# Editing a minibinder against a DUF6522 family protein

The target was a DUF6522 family protein from Roseobacteraceae, or possibly one domain of it. Its binding site spanned several β-strands, the neighbouring loops and an adjacent helical region, with both hydrophobic and charged side chains. A 91-residue minibinder met this surface with its first helix, loops and short strands.

Target sequence: MKLSLANGQVTVDGADLAPLLAMEPDGLRRKMRDGDVRILSETGEGDDAGRQRVTFWTKQWRVRLTCDAEGVVVKQSRARIGP

Starting binder: MTEEELEDLILRYALRPPQPRLPDGRPRPDPEAERLRRRIRRVARRLGYRVVFEEEPPEDPDPDSGTWRRGLPPRVRLEPLSPEELREALQ

Co-folded model of the target and the binder:
């Protein structure tokens, strides 16, 4: 899996995010409007230099993607964290 | 303007990498982030929303996650405009 990059930064649009969070697009739109999709972006340093990591979560799911400098996903996790 | 376009702007804002702090520990100015916030507000207003940026840390992932520098963008939430604000937005 390869994520898009813009100026060297990982980008994800809503059409790609909704299936990652196991949501319909309208459901994602509603959660985004209410601020119920939390997002964390991280840049690797040291041994992880050149990598980027993004985490998305709702009350039910946490999805984390780690990618290299070219946007190739090298690690992916998805965990159910609520009902 | 569509809600899909607003959604994508919010995602672009939230996925920006963190800026390094100034040597004295103060936050570094980030004009691109300010530009994105203004654009998000403008698009949201045309769709009938006011944007609230709330600083709230997420529940932290495993703290031994290695050598990662974190961005903690504010939570982005939309509120419907008041009738007064709607009249002004539609001018």
């Amino acid at each position: 899996m390869k994520l898009s990059l813009a100026n060297g930064q990982v980008t994800v649009d809503g059409a790609d995010l909704a299936p990652l969070l196991a949501m319909e697009p309208d459901g994602l739109r509603r959660k985004m409007r209410d601020g119920d999709v939390r997002i964390l972006s991280e840049t690797g340093e040291g041994d992880d230099a050149g990598r980027q990591r993004v985490t998305f979560w709702t009350k039910q799911w946490r999805v984390r993607l780690t990618c290299d400098a070219e946007g190739v996903v090298v690690k992916q996790s998805r965990a159910r964290i609520g009902p | 303007m569509t809600e899909e376009e607003l959604e994508d702007l919010i995602l672009r804002y939230a996925l920006r990498p963190p800026q390094p702090r100034l040597p004295d520990g103060r936050p570094r100015p980030d004009p691109e982030a300010e530009r994105l916030r203004r654009r998000i507000r403008r698009v949201a207003r045309r769709l009938g929303y006011r944007v609230v940026f709330e600083e709230e840390p997420p529940e932290d992932p495993d703290p031994d996650s290695g050598t990662w520098r974190r961005g903690l963008p504010p939570r982005v939430r939309l509120e419907p405009l008041s009738p007064e604000e709607l009249r002004e937005a539609l001018q």

All structures and binding changes described here came from computer modelling, and none was measured. Each mutant carried one edit and was compared with the incumbent, the best design up to that point. An edit was carried forward only if its mutant became the new incumbent.

## R16L

The binder's R16 sat in the loop after the first helix and only grazed the target's S41. Replacing it with leucine was predicted to be neutral, and the starting design remained the incumbent.

L16 made the same faint contact. Elsewhere, the binder's D60 and D64 gained salt bridges while L15, R70 and R75 each gave up a contact. The arginine's charge apparently contributed little here.

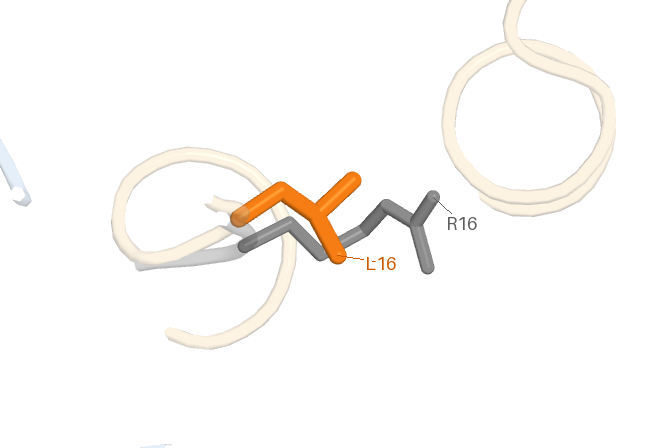
R16L, with no target residue near enough to draw; close-ups show the old side chain in gray, the new one in orange and target residues in blue. The close-ups each come from a single predicted structure, whose polar contacts are dashed; the text follows the consensus of the predictions, so the two can differ.

## W68D

W68, on the binder's second strand, lay against the target's E42, T43, G44, D48, R51, Q52, R53 and T66, and hydrogen-bonded to D48. The aspartate mutant came out behind in the prediction.

D68 found no lasting partner and the binder shifted, with the neighbouring T67 losing its hydrogen bonds to the target's E45 and D48. A short carboxylate probably could not replace the broad indole ring, even with target arginines nearby.

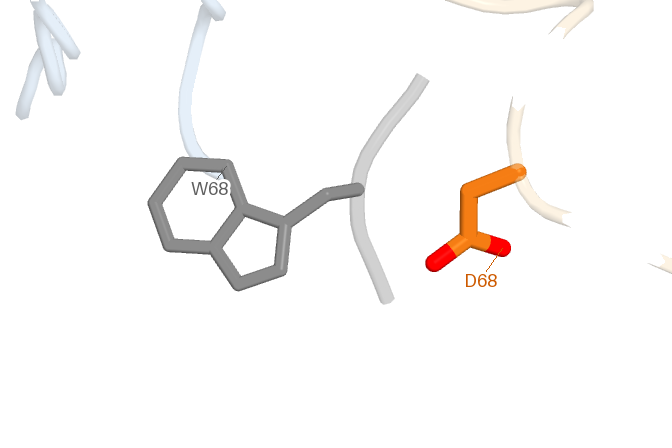
W68D, with the old binder superimposed on the new pose and no target residue near enough to draw.

## W68T

This edit put threonine, small and β-branched, in place of the tryptophan that covered the target's E42–G44 and R51–R53 stretches. Predicted binding was much weaker.

The mutant could not be placed reliably on the target, so its contacts could not be read. Threonine generally suits strands and carries no charge, which suggested that the missing ring was the problem shared with aspartate.

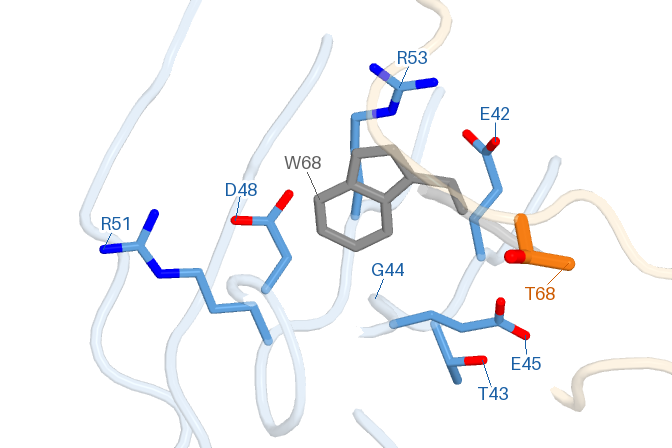
W68T beside the target's E42, T43, G44, E45, D48, R51 and R53.

## P17F

The binder's P17, in the loop after the first helix, rested on the target's Q9. Changing it to phenylalanine was expected to reduce affinity.

F17 itself made extensive contact, forming a backbone hydrogen bond with the target's V10 and touching V10, T11, V12, I39, S41, V54 and F56. However, the binder's E3, E7 and D8 lost their contacts with the target's R29, M32 and G14. The ring had entered a patch already used by the binder's L15, and fitting it there may have displaced the helix. A residue can gain contacts at the expense of the wider interface.

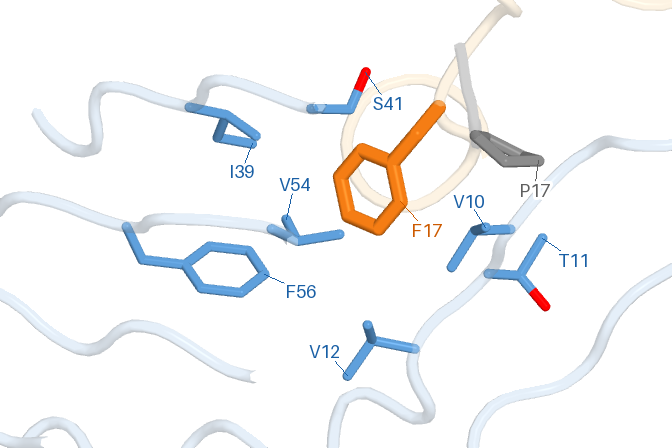
P17F with the target's V10, T11, V12, I39, S41, V54 and F56, the old binder superimposed on the new pose.

## E7A

E7, in the binder's first helix, leaned on the target's M32. Trimming it to alanine left predicted binding about the same.

A7 still reached M32 and also touched the target's R29, which the binder's E3 no longer lay against. The part of the side chain nearest the backbone seemed sufficient for this contact.

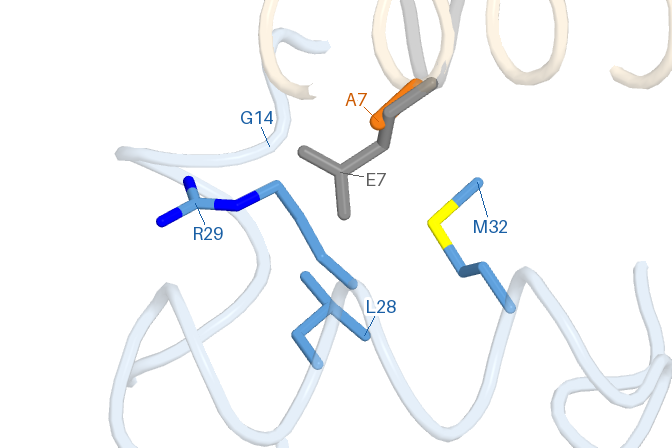
E7A near the target's G14, L28, R29 and M32.

## L15N

L15, at the end of the binder's first helix, nestled among the target's T11, V12, I39, V54 and F56, while its backbone hydrogen-bonded to S41. Asparagine at this position was predicted to be strongly deleterious.

No trustworthy bound arrangement emerged. Asparagine is close to leucine in size, but burying its amide among mostly nonpolar groups would strip away water without supplying good replacement hydrogen bonds. That mismatch was the likely cause.

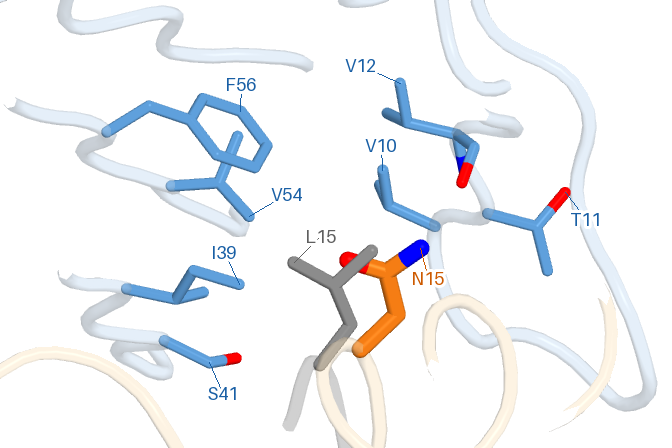
L15N superimposed on the earlier design's pose, with the target's V10, T11, V12, I39, S41, V54 and F56.

## W68Q

Glutamine, a fairly long and uncharged polar residue, was substituted for the binder's W68, whose ring lay by the target's T43, G44, R51 and R53. The mutant fell behind the incumbent in the prediction.

Q68 held no consistent contact. On either side of it, T67 lost its hydrogen bonds to the target's E45 and D48, and R69 lost its backbone bond to T43. Together with the aspartate and threonine results, this suggested that the tryptophan both covered the surface and held its strand in place.

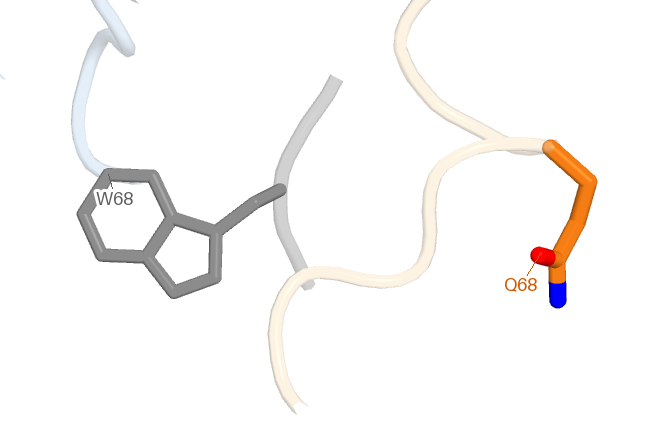
W68Q, with the old binder overlaid on the new pose and no target residue within drawing range.

## P74V

P74 lay on the binder's third strand and had no persistent contact with the target. The valine mutant came out ahead in the prediction and became the incumbent.

V74 formed a backbone-to-backbone hydrogen bond with the target's I39. Proline lacks the amide hydrogen used in strand pairing, whereas valine has one and favours an extended backbone, so better pairing was the probable reason. The binder's R12 and R16 also gained backbone hydrogen bonds to the target's Q9 and S41, and P18 settled against S41. The binder's R75 lost its bond to the target's D34.

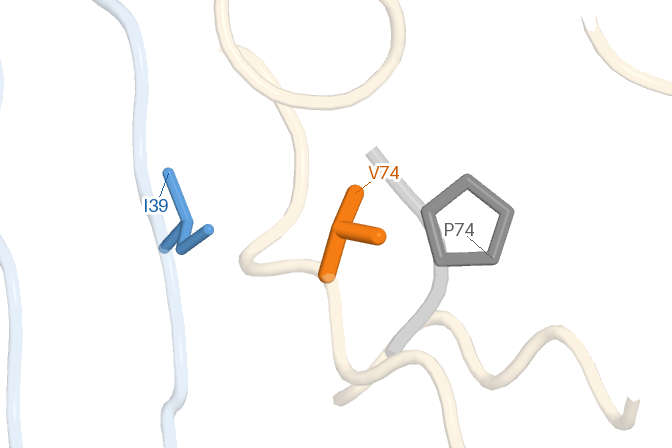
P74V and the target's I39, with the old binder superimposed on the new pose.

## L11H

In the incumbent, L11 of the first helix contacted the target's D13, L17 and M32. With histidine in its place, predicted binding was weaker.

H11 only brushed the target's Q9, V12 and M32. The binder's I10 also lost M32, and L15 lost the target's T11 and V12. A flat, polar imidazole probably fitted this largely greasy spot less well than leucine, loosening the neighbouring residues too.

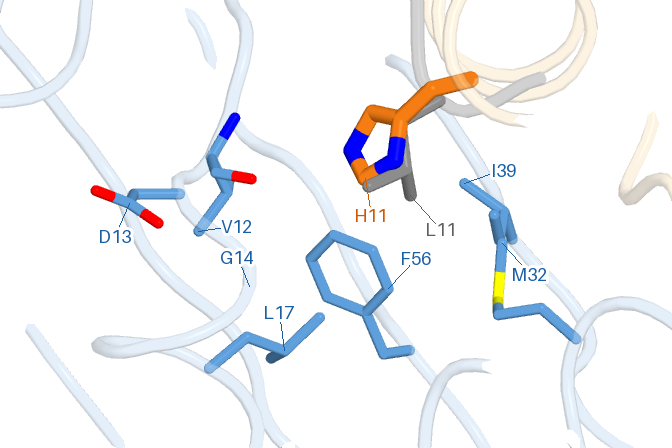
L11H among the target's V12, D13, G14, L17, M32, I39 and F56.

## E59R

The binder's loop residue E59 made only glancing contact with the target's R38. Reversing its charge with arginine was predicted to be neutral.

R59 lay against R38, bringing like charges together. The added contact and the repulsion may have offset each other, or both may have been small in an exposed loop.

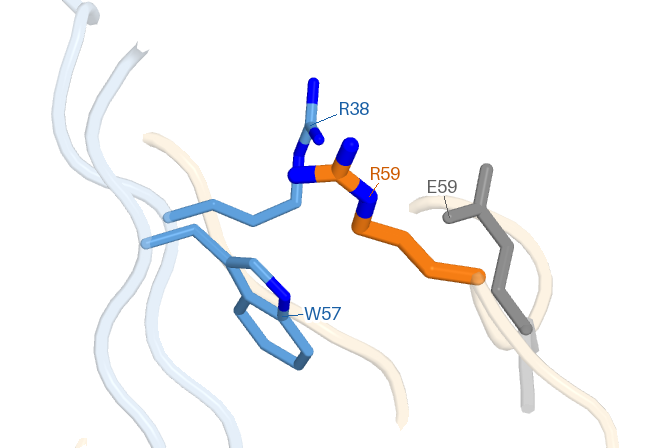
E59R beside the target's R38 and W57.

## D62N

D62, in the same binder loop, formed a salt bridge with the target's R64. Swapping it for asparagine made no appreciable difference to the prediction.

N62 kept only a faint contact with R64, and the binder's L11 lost touch with the target's D13. Asparagine preserves the shape of aspartate while removing its charge, so this salt bridge was probably worth little, as is common where water can surround both partners.

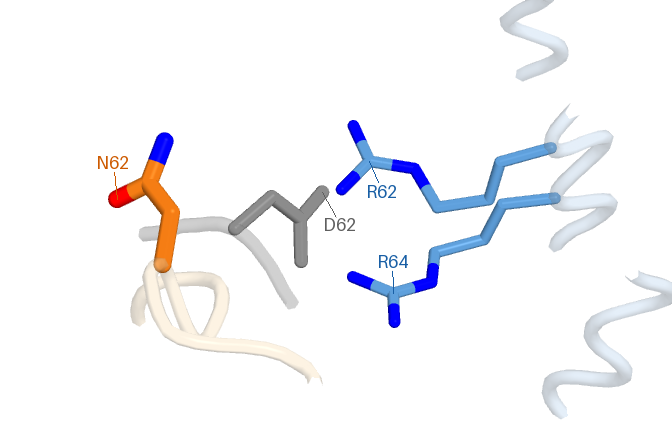
D62N with the target's R62 and R64.

## P61E

P61 belonged to that loop as well, but had no regular partner on the target. The glutamate mutant finished level with the incumbent in the prediction.

E61 did not engage the target either. Restoring a backbone amide hydrogen and adding a charge presumably achieved little because neither found a target group to pair with.

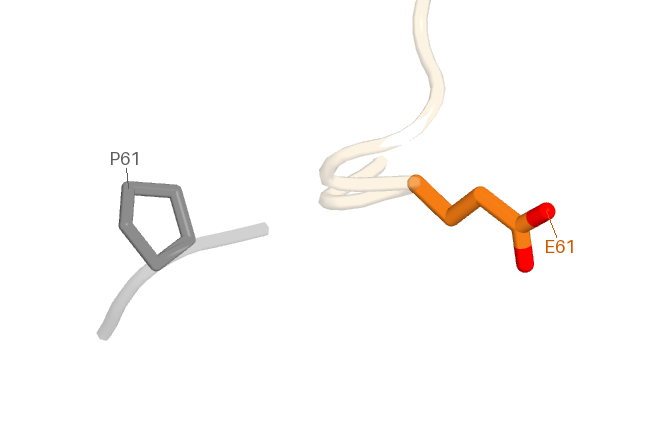
P61E, with the old binder aligned to the new pose and no target residue close enough to show.

## R75I

R75, on the binder's third strand, touched the target's G35 and hydrogen-bonded to its backbone, while sitting near the like-charged R38. An isoleucine here was expected to leave affinity essentially unchanged.

I75 contacted both G35 and R38, and the binder's D64 gained a salt bridge with the target's R64. Losing a hydrogen bond may have balanced the relief of repulsion and the new nonpolar contact.

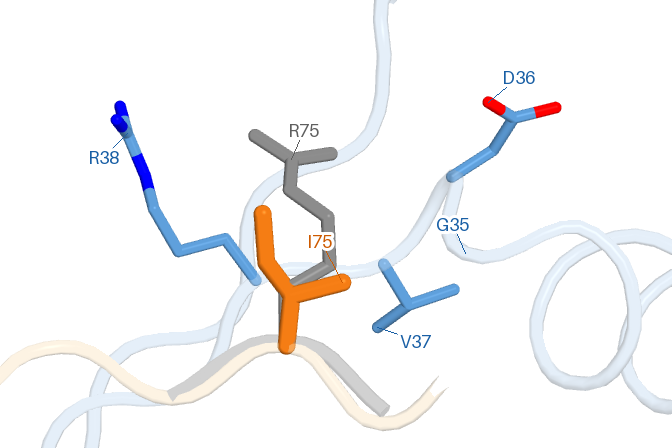
R75I next to the target's G35, D36, V37 and R38.

## D8F

The binder's D8, in the first helix, skimmed the target's D13 and G14. The change to phenylalanine was predicted to be neither beneficial nor deleterious.

F8 made no sustained contact, and a few interactions elsewhere were rearranged. The ring apparently found no pocket to fill from this position.

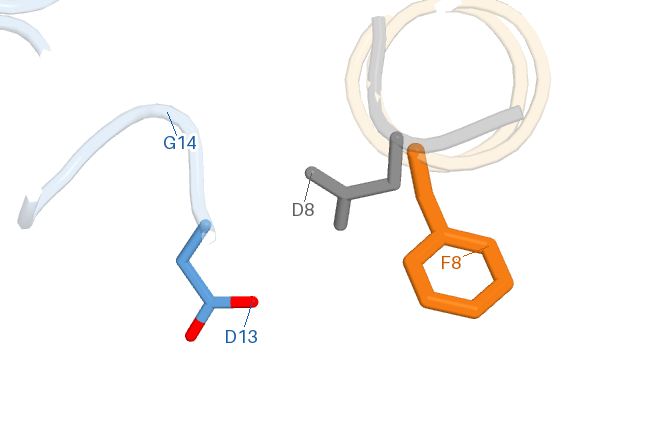
D8F near the target's D13 and G14.

## P73V

P73, just before V74 on the binder's third strand, rested against the target's R38 and L40. Valine here was expected to enhance affinity greatly, and this mutant, carrying both valines, took over as the incumbent.

V73 kept those contacts and also reached the target's W57. The binder's P58 now met the target's L40, which the binder's R70 gave up, and the binder's D60 formed a salt bridge with the target's R64. The branched side chain likely fitted the surface of L40 and W57 better and may have regularised the strand, although the contacts alone did not fully explain so large an effect.

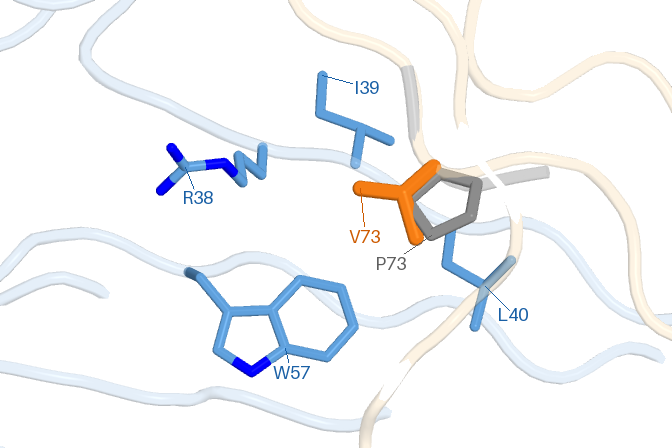
P73V against the target's R38, I39, L40 and W57.

## R12E

R12, in the binder's first helix, hydrogen-bonded through its backbone to the target's Q9. Predicted binding held steady when it became glutamate.

E12 made the same bond, and the binder's R16 picked up a contact with Q9. An interaction made by the main chain can survive a side-chain charge reversal, which probably explained the tolerance.

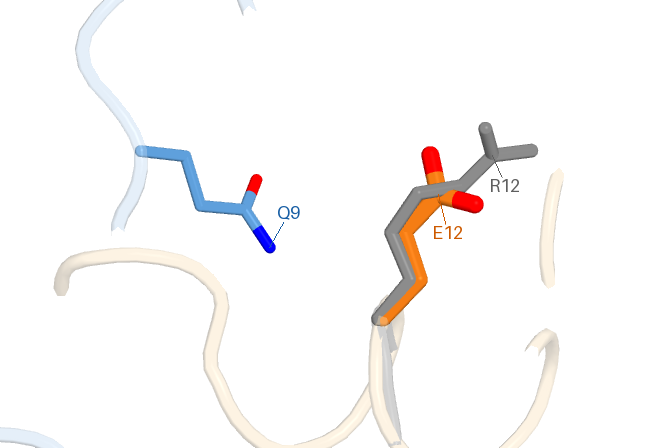
R12E and the target's Q9.

## P63E

The binder's loop residue P63 was in marginal contact with the target's R53. Glutamate at this position was predicted to be neutral.

E63 formed no salt bridge with R53, nor any other lasting contact. Placing an opposite charge in the vicinity was apparently not enough to create a pair.

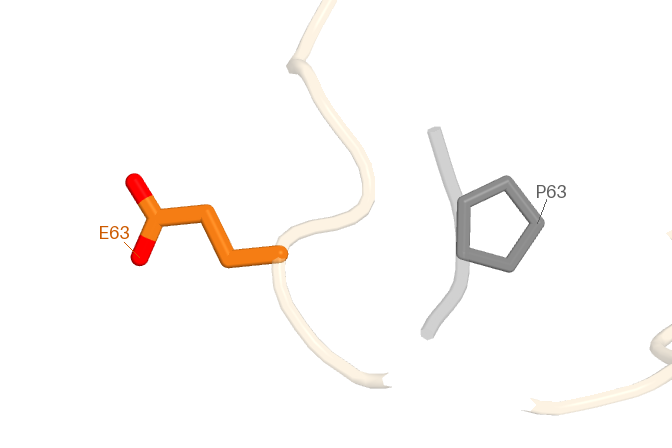
P63E, with the old binder overlaid on the new pose and no target residue near enough to show.

## E4R

E4, near the start of the binder's first helix, just reached the target's R29. The arginine mutant came out neither ahead nor behind in the prediction.

R4 had no stable contact with the target. At this edge of the interface, the side chain could probably turn toward solvent and avoid the like charge.

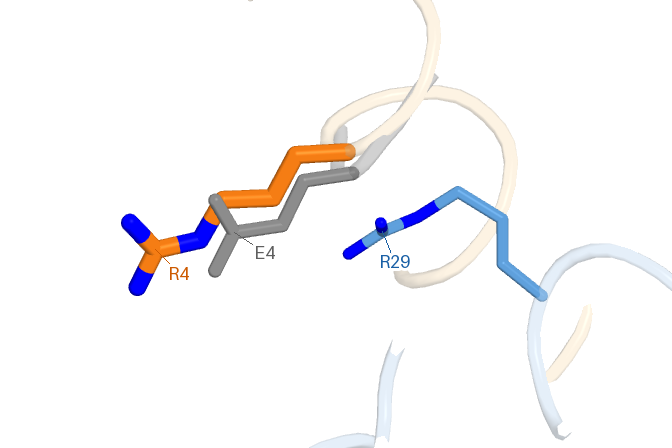
E4R near the target's R29.

## E56W

E56, on the binder's first strand, lightly touched the target's R38. Replacing it with tryptophan had no clear effect on predicted binding.

W56 lay against R38, and the binder's D64 regained a salt bridge with the target's R53. Aromatic rings can stack favourably with arginine, but here that contact may only have replaced the glutamate's weak attraction.

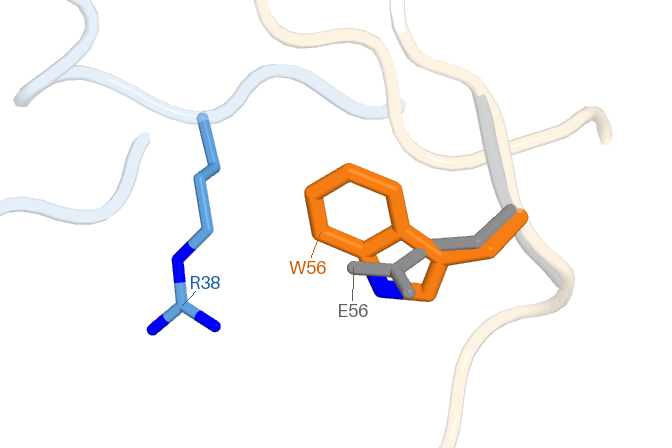
E56W beside the target's R38.

## The resulting design

The best design overall carried P73V and P74V and no other edits. It came out far ahead of the starting binder in the prediction, and its interface was modelled with confidence.

Final binder: MTEEELEDLILRYALRPPQPRLPDGRPRPDPEAERLRRRIRRVARRLGYRVVFEEEPPEDPDPDSGTWRRGLVVRVRLEPLSPEELREALQ

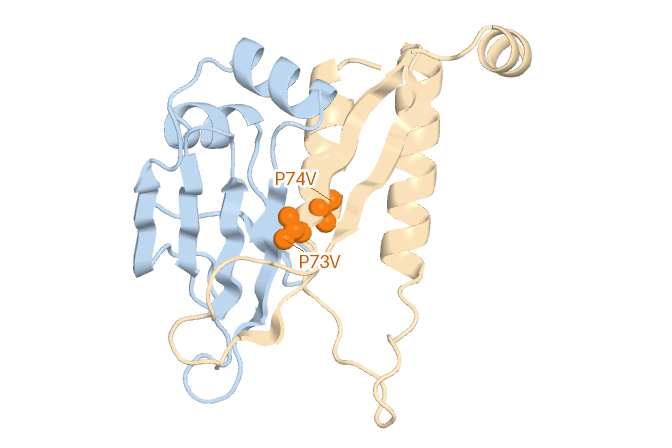
The final complex, with the target in pale blue, the binder in pale orange and the side chains that differ from the start as orange spheres.

## What this target wants from a binder

The predictions favoured a binder anchored at both the helix and the second strand. On the helix, they preferred leucine at position 15, against the target's V12, I39, V54 and F56, and leucine at position 11, against M32. On the strand, they preferred the broad ring of tryptophan at position 68, lying over the target's E42–G44 and R51–R53.

They also favoured backbone pairing along the target's I39–E45 stretch, supplied by the binder's T67, R69, G71 and V74. Both predicted gains came from replacing proline with valine beside the target's strand: position 74 added a backbone hydrogen bond to I39, and position 73 gave hydrophobic contact with L40 and W57.

The modelling argued against polar replacements for either leucine, smaller polar residues in place of the tryptophan, and a bulky ring at position 17, where it may crowd L15. Removing proline was not a general remedy, since it brought no predicted gain at binder positions 17, 61 or 63. Peripheral charges and added aromatic rings at positions 8 and 56 mattered little, so the predictions placed most value on well-fitted anchors and a backbone able to pair with the target's strand.